Interviewer: How does a small protein grip a surface that mixes lysines and arginines with aromatic and aliphatic side chains? That is the problem at this site on cytochrome C from a Campylobacterota bacterium, and the binder is a 66-residue minibinder.

The target: MKKLLSLLLLVSFTLFAANYDKQLERKFKLPENFKENLSAEMFDLQSKMNQVLEGISRGKWQMLQSVADEMSQNYILKQKMSYQDKKYLKRYLPKGFIALDRYFHELAGEMAQAAKKKDAKVVLEKYQGMIKSCMECHAQYADYRFTEFKGFEIKNTIPKKFYKLPDEWR

The starting binder: DEPVTIDNMTQEDDNLVDDIDELAEDIMDIEEDLAYAILDNPSVQTLTEEELKELKEILEKIKENQ

Structure prediction before any mutation:
């Protein structure tokens, strides 16, 4: 009896997820500097993605490798937050947001390694995946800022392993 | 009676939510839509402790039946 009712409550999760996305910036008690660091990271990532485009189109392999390596190693949800901040934050952030962030930065590391080998095909594949990740995150979690993505279903196929939180989040 | 929130959550509640997340991760290949709904929807502010326990039991049965 209550198990069917519990399943109905689970269906309502999608409605609350959309509501939580719109409230993330205004109503949740996030770590004190998370919103500032996230905003700064978004600005920095846009600049670096533009530099990657220049590196790709003009064959600047060393610059491309360096920029991609920086994106892979130096980002808010890996190195800029304490263990305690992550434990708190995992209760406010959708796990898909965390998984997508981890996948984006994994792609950046793979692109850096491909750039080191001058493997243009792999560089392009990883860059495409990174762009799709930007679009997916903005459409899924920030459509109040990126209103032209409302109603878009842009899915980057995240390997399921990225939904399994590493020990540093536990 | 009231939903489990980050402000009122006990250590037992926190462990319960962790267990639910791990179970959802484990059943992603079986019940993909359900797993994503759980993982992408913070349940802490929508469910009571009793409801979380019921959800955990449901997920355990799904995992066992594969």
């Amino acid at each position: 009896m209550k198990k069917l009712l519990s399943l109905l409550l689970l269906v309502s999760f999608t409605l609350f997820a959309a509501n939580y996305d719109k409230q993330l910036e205004r109503k949740f008690k996030l770590p004190e500097n998370f919103k500032e660091n996230l905003s700064a990271e978004m600005f920095d990532l846009q600049s670096k993605m533009n530099q990657v485009l220049e590196g790709i189109s003009r064959g600047k392999w060393q610059m491309l490798q360096s920029v991609a390596d920086e994106m892979s190693q130096n980002y808010i949800l890996k190195q800029k937050m304490s263990y305690q901040d992550k434990k708190y934050l995992k209760r406010y952030l959708p796990k898909g947001f965390i998984a997508l962030d981890r996948y984006f930065h994994e792609l950046a590391g793979e692109m850096a390694q491909a750039a080191k080998k001058k493997d243009a095909k792999v560089v392009l594949e990883k860059y495409q995946g990174m762009i799709k990740s930007c679009m997916e995150c903005h459409a899924q979690y920030a459509d109040y800022r990126f209103t032209e993505f409302k109603g878009f279903e842009i899915k980057n196929t995240i390997p399921k392993k990225f939904y399994k939180l590493p020990d540093e989040w536990r | 009676d009231e939903p489990v929130t980050i402000d009122n959550m006990t250590q037992e509640d926190d462990n319960l939510v962790d267990d639910i997340d791990e179970l959802a991760e484990d059943i992603m290949d079986i019940e993909e839509d359900l797993a994503y709904a759980i993982l992408d929807n913070p349940s802490v502010q929508t469910l009571t402790e009793e409801e979380l326990k019921e959800l955990k039991e449901i997920l355990e049965k799904i995992k066992e039946n594969q």

Designer: Every structure and effect here is a computed prediction, with no binding measurements behind it. Initially, the binder's acidic first helix faces target K90, R91, K95, K160 and R170. Its second helix meets target P94, Y141 and Y163, and its third lies by S6 and L10. This design is the current lead, and each mutant is built on and compared with the lead of the moment.

Interviewer: Predict the effect of D7N/D40K on complex formation.

Designer: It is predicted to be disfavoured. Binder D40 sits against target P94 and hydrogen-bonds to Y141 and the G96 backbone. Lysine finds target E136 and keeps a backbone bond to Y141, but loses the rest, and the pose shifts. Position 7 has no steady contact either way, so I suspect the lysine.

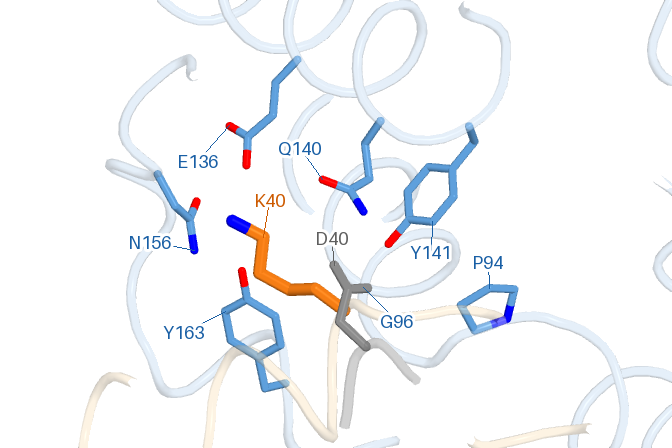
D40K near target P94, G96, E136 and Y141, with the old side chain gray, the new one orange and target residues blue. Each close-up shows one of several predicted models, with close polar atoms joined by dashes; a bond that most other predictions lack is treated as absent in the text.

Interviewer: Can you tell me whether I6V/E22R improves affinity?

Designer: No, predicted affinity is steady, so the lead stays. In the binder's opening loop, valine touches target Y88, R91 and Y92 just as isoleucine does. Arginine at 22 replaces a salt bridge to target R170 with neighbouring positive charges, which suggests that this bridge is dispensable here.

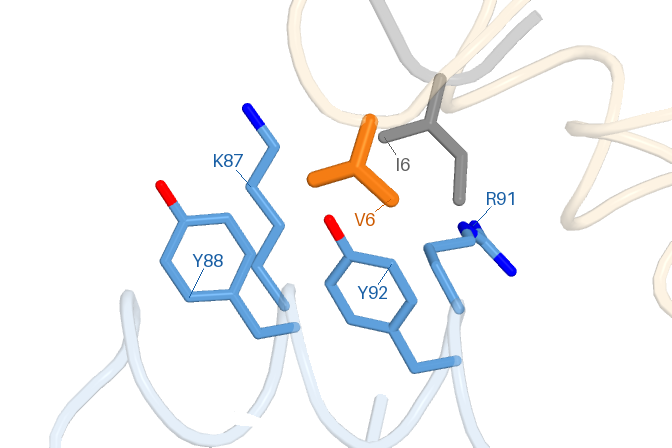
I6V beside target Y88, R91 and Y92.

Interviewer: I'm thinking about I6L/V17T/E25Y/D40Q. Worth it?

Designer: Probably not; binding is predicted to fall. L6 loses target R91, T17 hydrogen-bonds to it, and Y25 trades a bridge to R170 for packing on K160. The longer, neutral Q40 only grazes the site where aspartate makes hydrogen bonds, and the pose shifts. That loss may matter, but four mutations share the result.

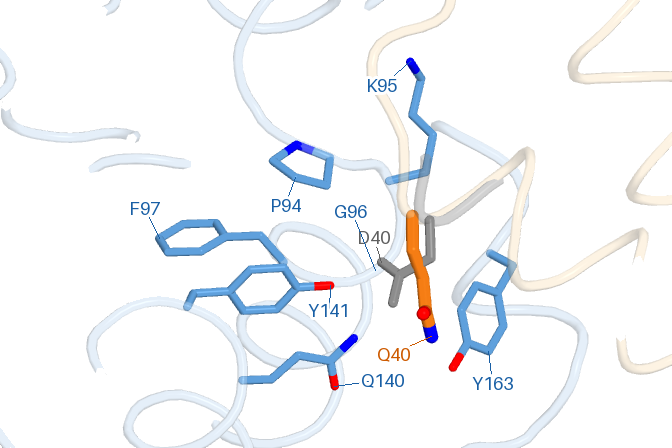
D40Q near target P94, G96 and Y141.

Interviewer: Does D7Y/N41W reduce affinity?

Designer: Yes, predicted affinity drops sharply, and no reliable complex emerges. In the lead, binder N41 rests on target A17, while D7 has no stable partner. Tryptophan may be too large for that spot, though I can't separate it from the tyrosine.

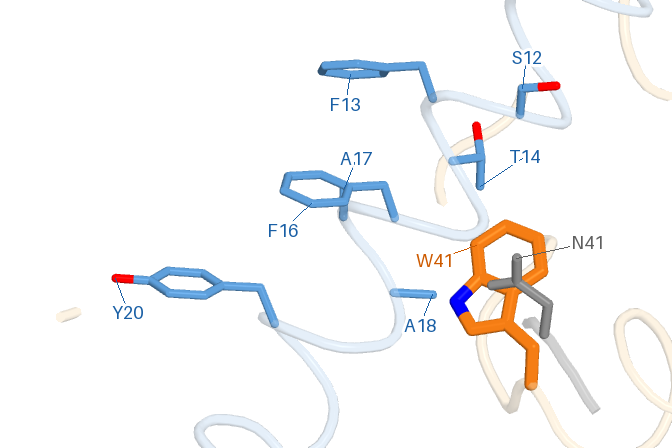
N41W with target F13, F16, A17 and Y20.

Interviewer: What happens when the binder carries D14R/D18Y?

Designer: Binding is expected to deteriorate badly, with no trustworthy placement. Both first-helix aspartates form salt bridges with target R91, and D18 also reaches K90. Removing both negative charges and adding a positive one plausibly undoes that attraction.

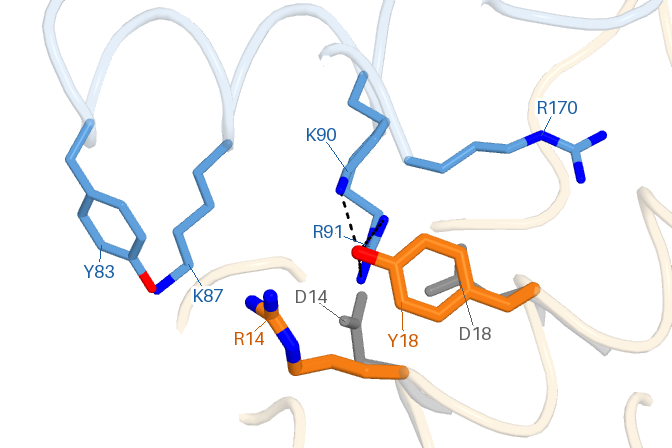
D14R and D18Y near target K90 and R91.

Interviewer: True or false: E22D/T46I/E51F/L55F would outperform the current lead.

Designer: False, it is predicted to do far worse, and its position is uncertain. The mutations shorten the acid facing target R170, enlarge the residue on L10, and add hydrophobic groups at 46 and 51, which hardly engage the target. The contacts don't identify a cause.

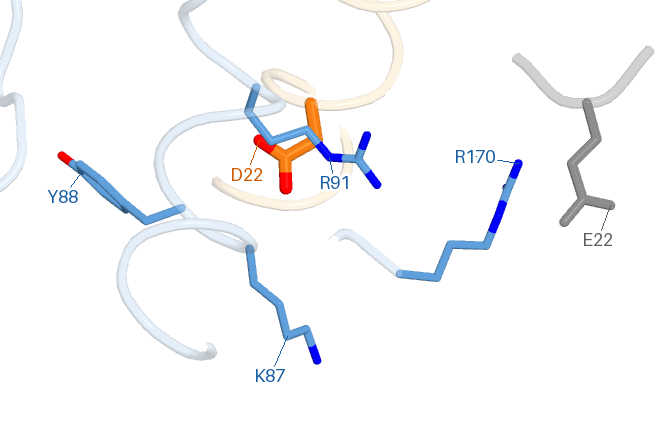
E22D with target R91 and R170, the mutant laid onto the earlier design's pose.

Interviewer: What do you predict for D18W/L39W?

Designer: Complex formation is predicted to suffer. W39 keeps leucine's contacts with target K95 and Y163. W18 spreads over target K90, L165 and W169 but gives up its salt bridges, and in the shifted pose binder D14 loses R91 too. Extra packing seems a poor substitute for those charge pairs.

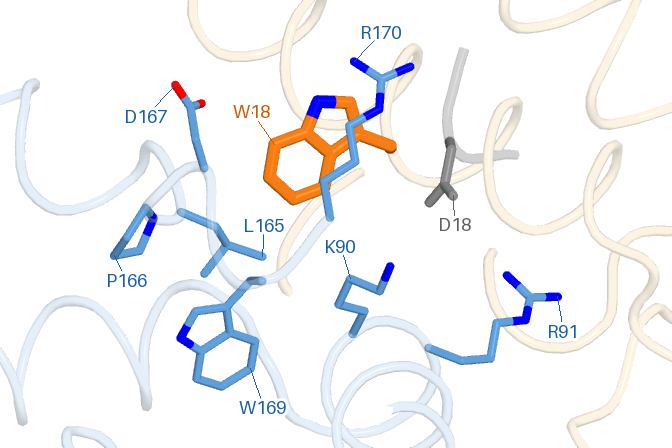
D18W among target K90, R91, L165 and W169.

Interviewer: Does Y36I/D40L/V44Y/E54I improve affinity?

Designer: No, computed affinity falls steeply, and the binder has no dependable pose. Leucine at 40 and isoleucine at 54 cannot make the side-chain hydrogen bonds their predecessors offer target G96, Y141 and S6. The residues against target Y163 and R91 change shape too, so several things could contribute.

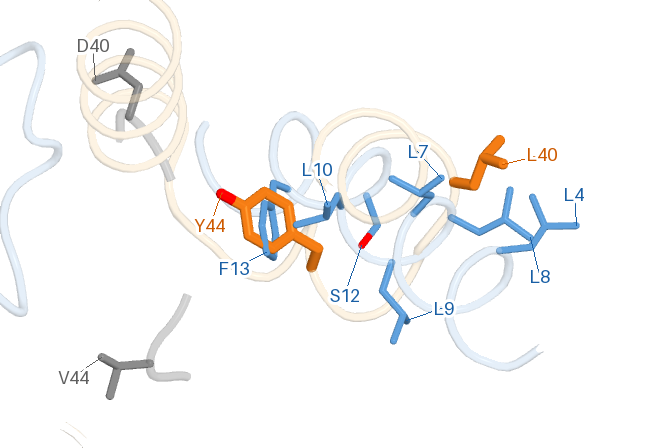
D40L and V44Y with target L9, L10 and F13, the mutant laid onto the earlier design's pose.

Interviewer: Is L39F/L55F worth having?

Designer: Not for binding; little change is expected, and the lead stands. F39 retains the backbone bond to target K95 and the packing on K95 and Y163. On the third helix, F55 exchanges target L10 for L9 and F13. Both positions apparently accommodate a ring without profiting from it.

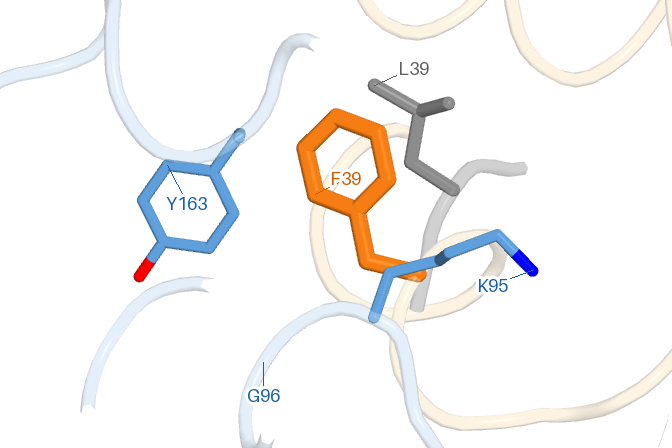
L39F beside target K95, G96 and Y163.

Interviewer: Does D21E/Y36L/N41S weaken binding?

Designer: No, predicted affinity increases, and this becomes the current lead. The longer E21 still bridges target R91 and K95, L36 still meets Y163, and the smaller S41 touches Y20 as well as A17. Binder M9 and I58 also gain contacts. The trio may seat the binder better, but no member is isolated.

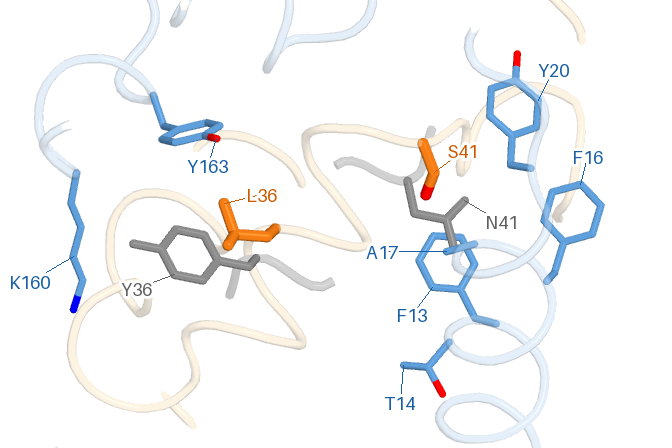
N41S and Y36L with target A17, Y20 and Y163.

Interviewer: What happens with E22F/L36W?

Designer: Modelled binding deteriorates severely, leaving no credible arrangement. Position 22 loses its charge beside target R170, but arginine is tolerated there, so charge alone is an unlikely explanation. Bulk at 22, or a tryptophan larger than either tyrosine or leucine against target Y163, may be responsible.

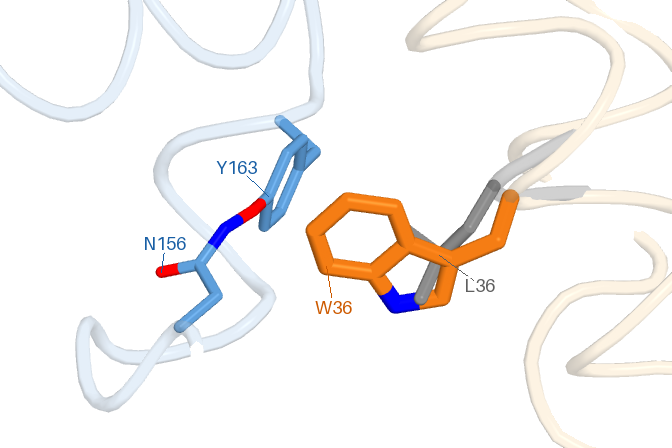
L36W near target N156 and Y163.

Interviewer: True or false: E25Y/Q45D would beat the current lead.

Designer: True, according to the prediction, and it takes over. Y25 gives up target R170 and L165 to lie against K160, Y163 and K164, with a backbone hydrogen bond to K160. Lysine's long hydrocarbon stem can suit an aromatic ring. Loop residue D45 hydrogen-bonds to target Y92, and the pose shifts. E25Y also appears in the poorer mutant containing D40Q, so its company seems to matter.

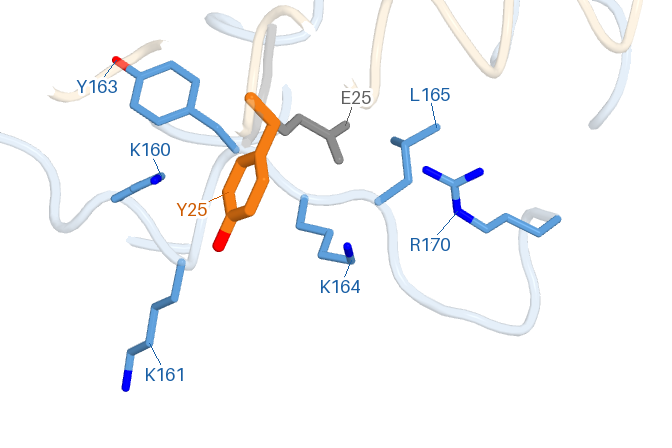
E25Y against target K160, Y163 and K164.

Interviewer: Predict the outcome of E22D/S43G.

Designer: Complex formation is predicted to be favoured, making this the current lead. The shorter D22 keeps the bridge to target R170 and drops the one to K164, while loop position 43 has no lasting contact before or after. The contacts don't explain the gain, though glycine might ease the loop's geometry.

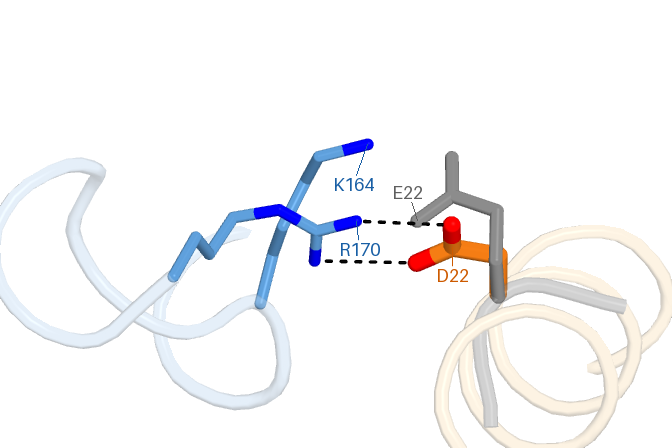
E22D beside target K164 and R170.

Interviewer: Would V17I/I38P improve affinity?

Designer: No, a large drop is predicted, with a different pose. I17 still touches target R91, but position 38 goes from packing on F13 to merely brushing F16. Proline lacks the backbone NH that a helix uses, so it may distort the binder's second helix.

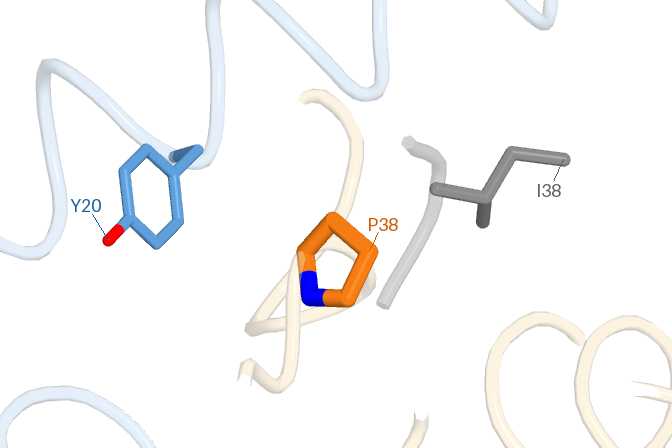
I38P near target Y20, with the old binder laid onto the new pose.

Interviewer: How about I6L/E54L? Worth it?

Designer: Not for binding, which is expected to stay level, so neither is kept. L6 holds target K87, Y88 and Y92 but loses R91 and a backbone bond to Y92. L54 packs against target L5, S6 and L9, where glutamate makes only glancing contact. These effects may cancel, or both be small.

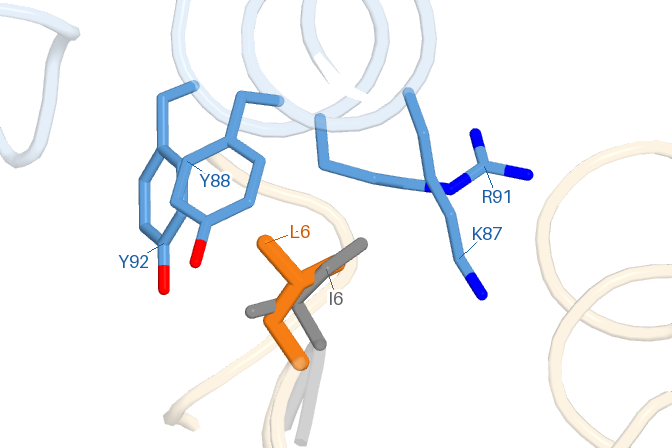
I6L with target K87, Y88, R91 and Y92.

Interviewer: Does M9W/V17Y/E54L reduce affinity?

Designer: Yes, it decreases in the model. W9 settles on target R91, which methionine only skims, Y17 stays on R91, and L54 touches L9. Two new rings might crowd that arginine, but the contacts show no clear reason for the decline.

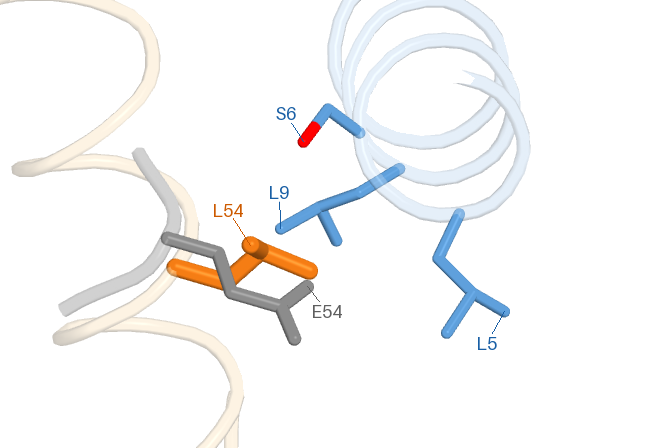
E54L near target L5, S6 and L9.

Interviewer: What happens to binding with D18N/D45Q?

Designer: It is predicted to weaken. N18 replaces salt bridges to target K90 and R91 with a hydrogen bond to R91. Q45 stays against target Y92 but loses its hydrogen bond there and the salt bridge to K29. Asparagine is nearly aspartate's shape, so charge looks important, though the two positions aren't separated.

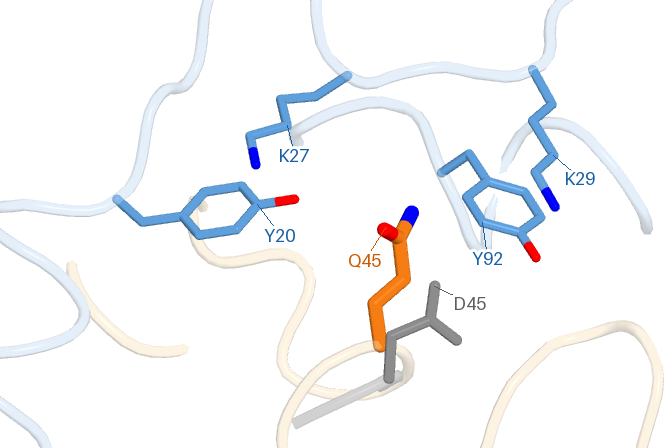
D45Q near target K29 and Y92.

Interviewer: True or false: V4I/V17Y/P42V/L47Q would outperform the current lead.

Designer: True, it is predicted to bind better and becomes the lead. Q47 gains contact with target F16, Y17 remains on R91, and positions 4 and 42 stay without steady partners. As the pose shifts, binder V44 makes a backbone-to-backbone bond with R91, while D45 leaves Y92. Removing proline may free the loop, but that is inference. V17Y occurs in both a poorer and a better mutant, so it earns no separate credit.

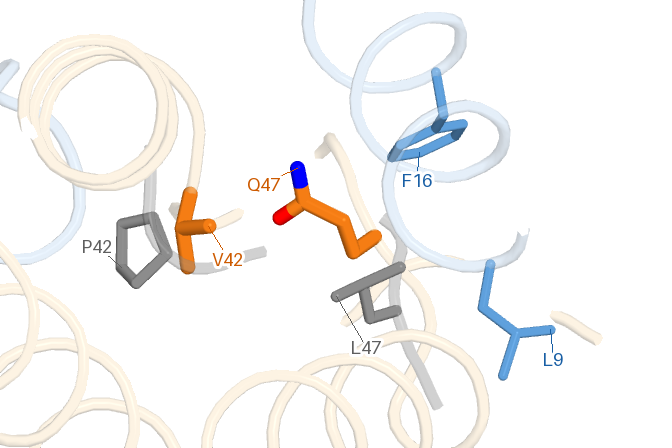
L47Q and P42V with target L9 and F16.

Interviewer: Which design is best overall?

Designer: That last one, predicted to be far better than the start, with a confidently modelled interface. It carries D21E/Y36L/N41S, E25Y/Q45D, E22D/S43G and V4I/V17Y/P42V/L47Q.

Its sequence: DEPITIDNMTQEDDNLYDDIEDLAYDIMDIEEDLALAILDSVGVDTQTEEELKELKEILEKIKENQ

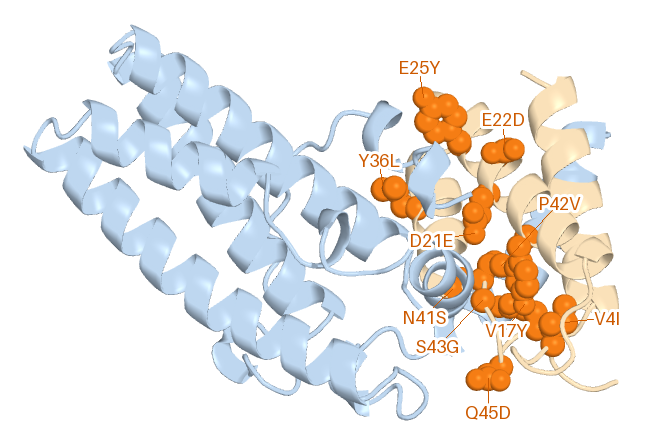
The whole final complex, with the target pale blue, the binder pale orange and side chains that differ from the start as orange spheres.

Interviewer: So what does this target want from a binder?

Designer: The predictions favour acids around target R91 and K95, supplied by binder D14, D18 and E21. They also favour D40, a short acid that hydrogen-bonds to target G96 and Y141. Every mutant replacing 14, 18 or 40 fares worse, although always alongside other mutations. Binder D22, D29 and D45 add salt bridges to target K164 and R170, K160, and K29 respectively, with 22 less strict about charge.

Packing supplies the rest. Binder Y25, M28, L36 and L39 cover the target patch of K160, Y163 and K95. An aliphatic residue at 6 meets target Y88 and Y92, a small serine at 41 fits by A17 and Y20, and L55 and I58 meet L9, L10 and F13.

The predictions argue against proline within the second helix and against trading the central acids for bulk. Every mutant that introduces tryptophan also does worse, so added contact alone is no sign of better predicted binding.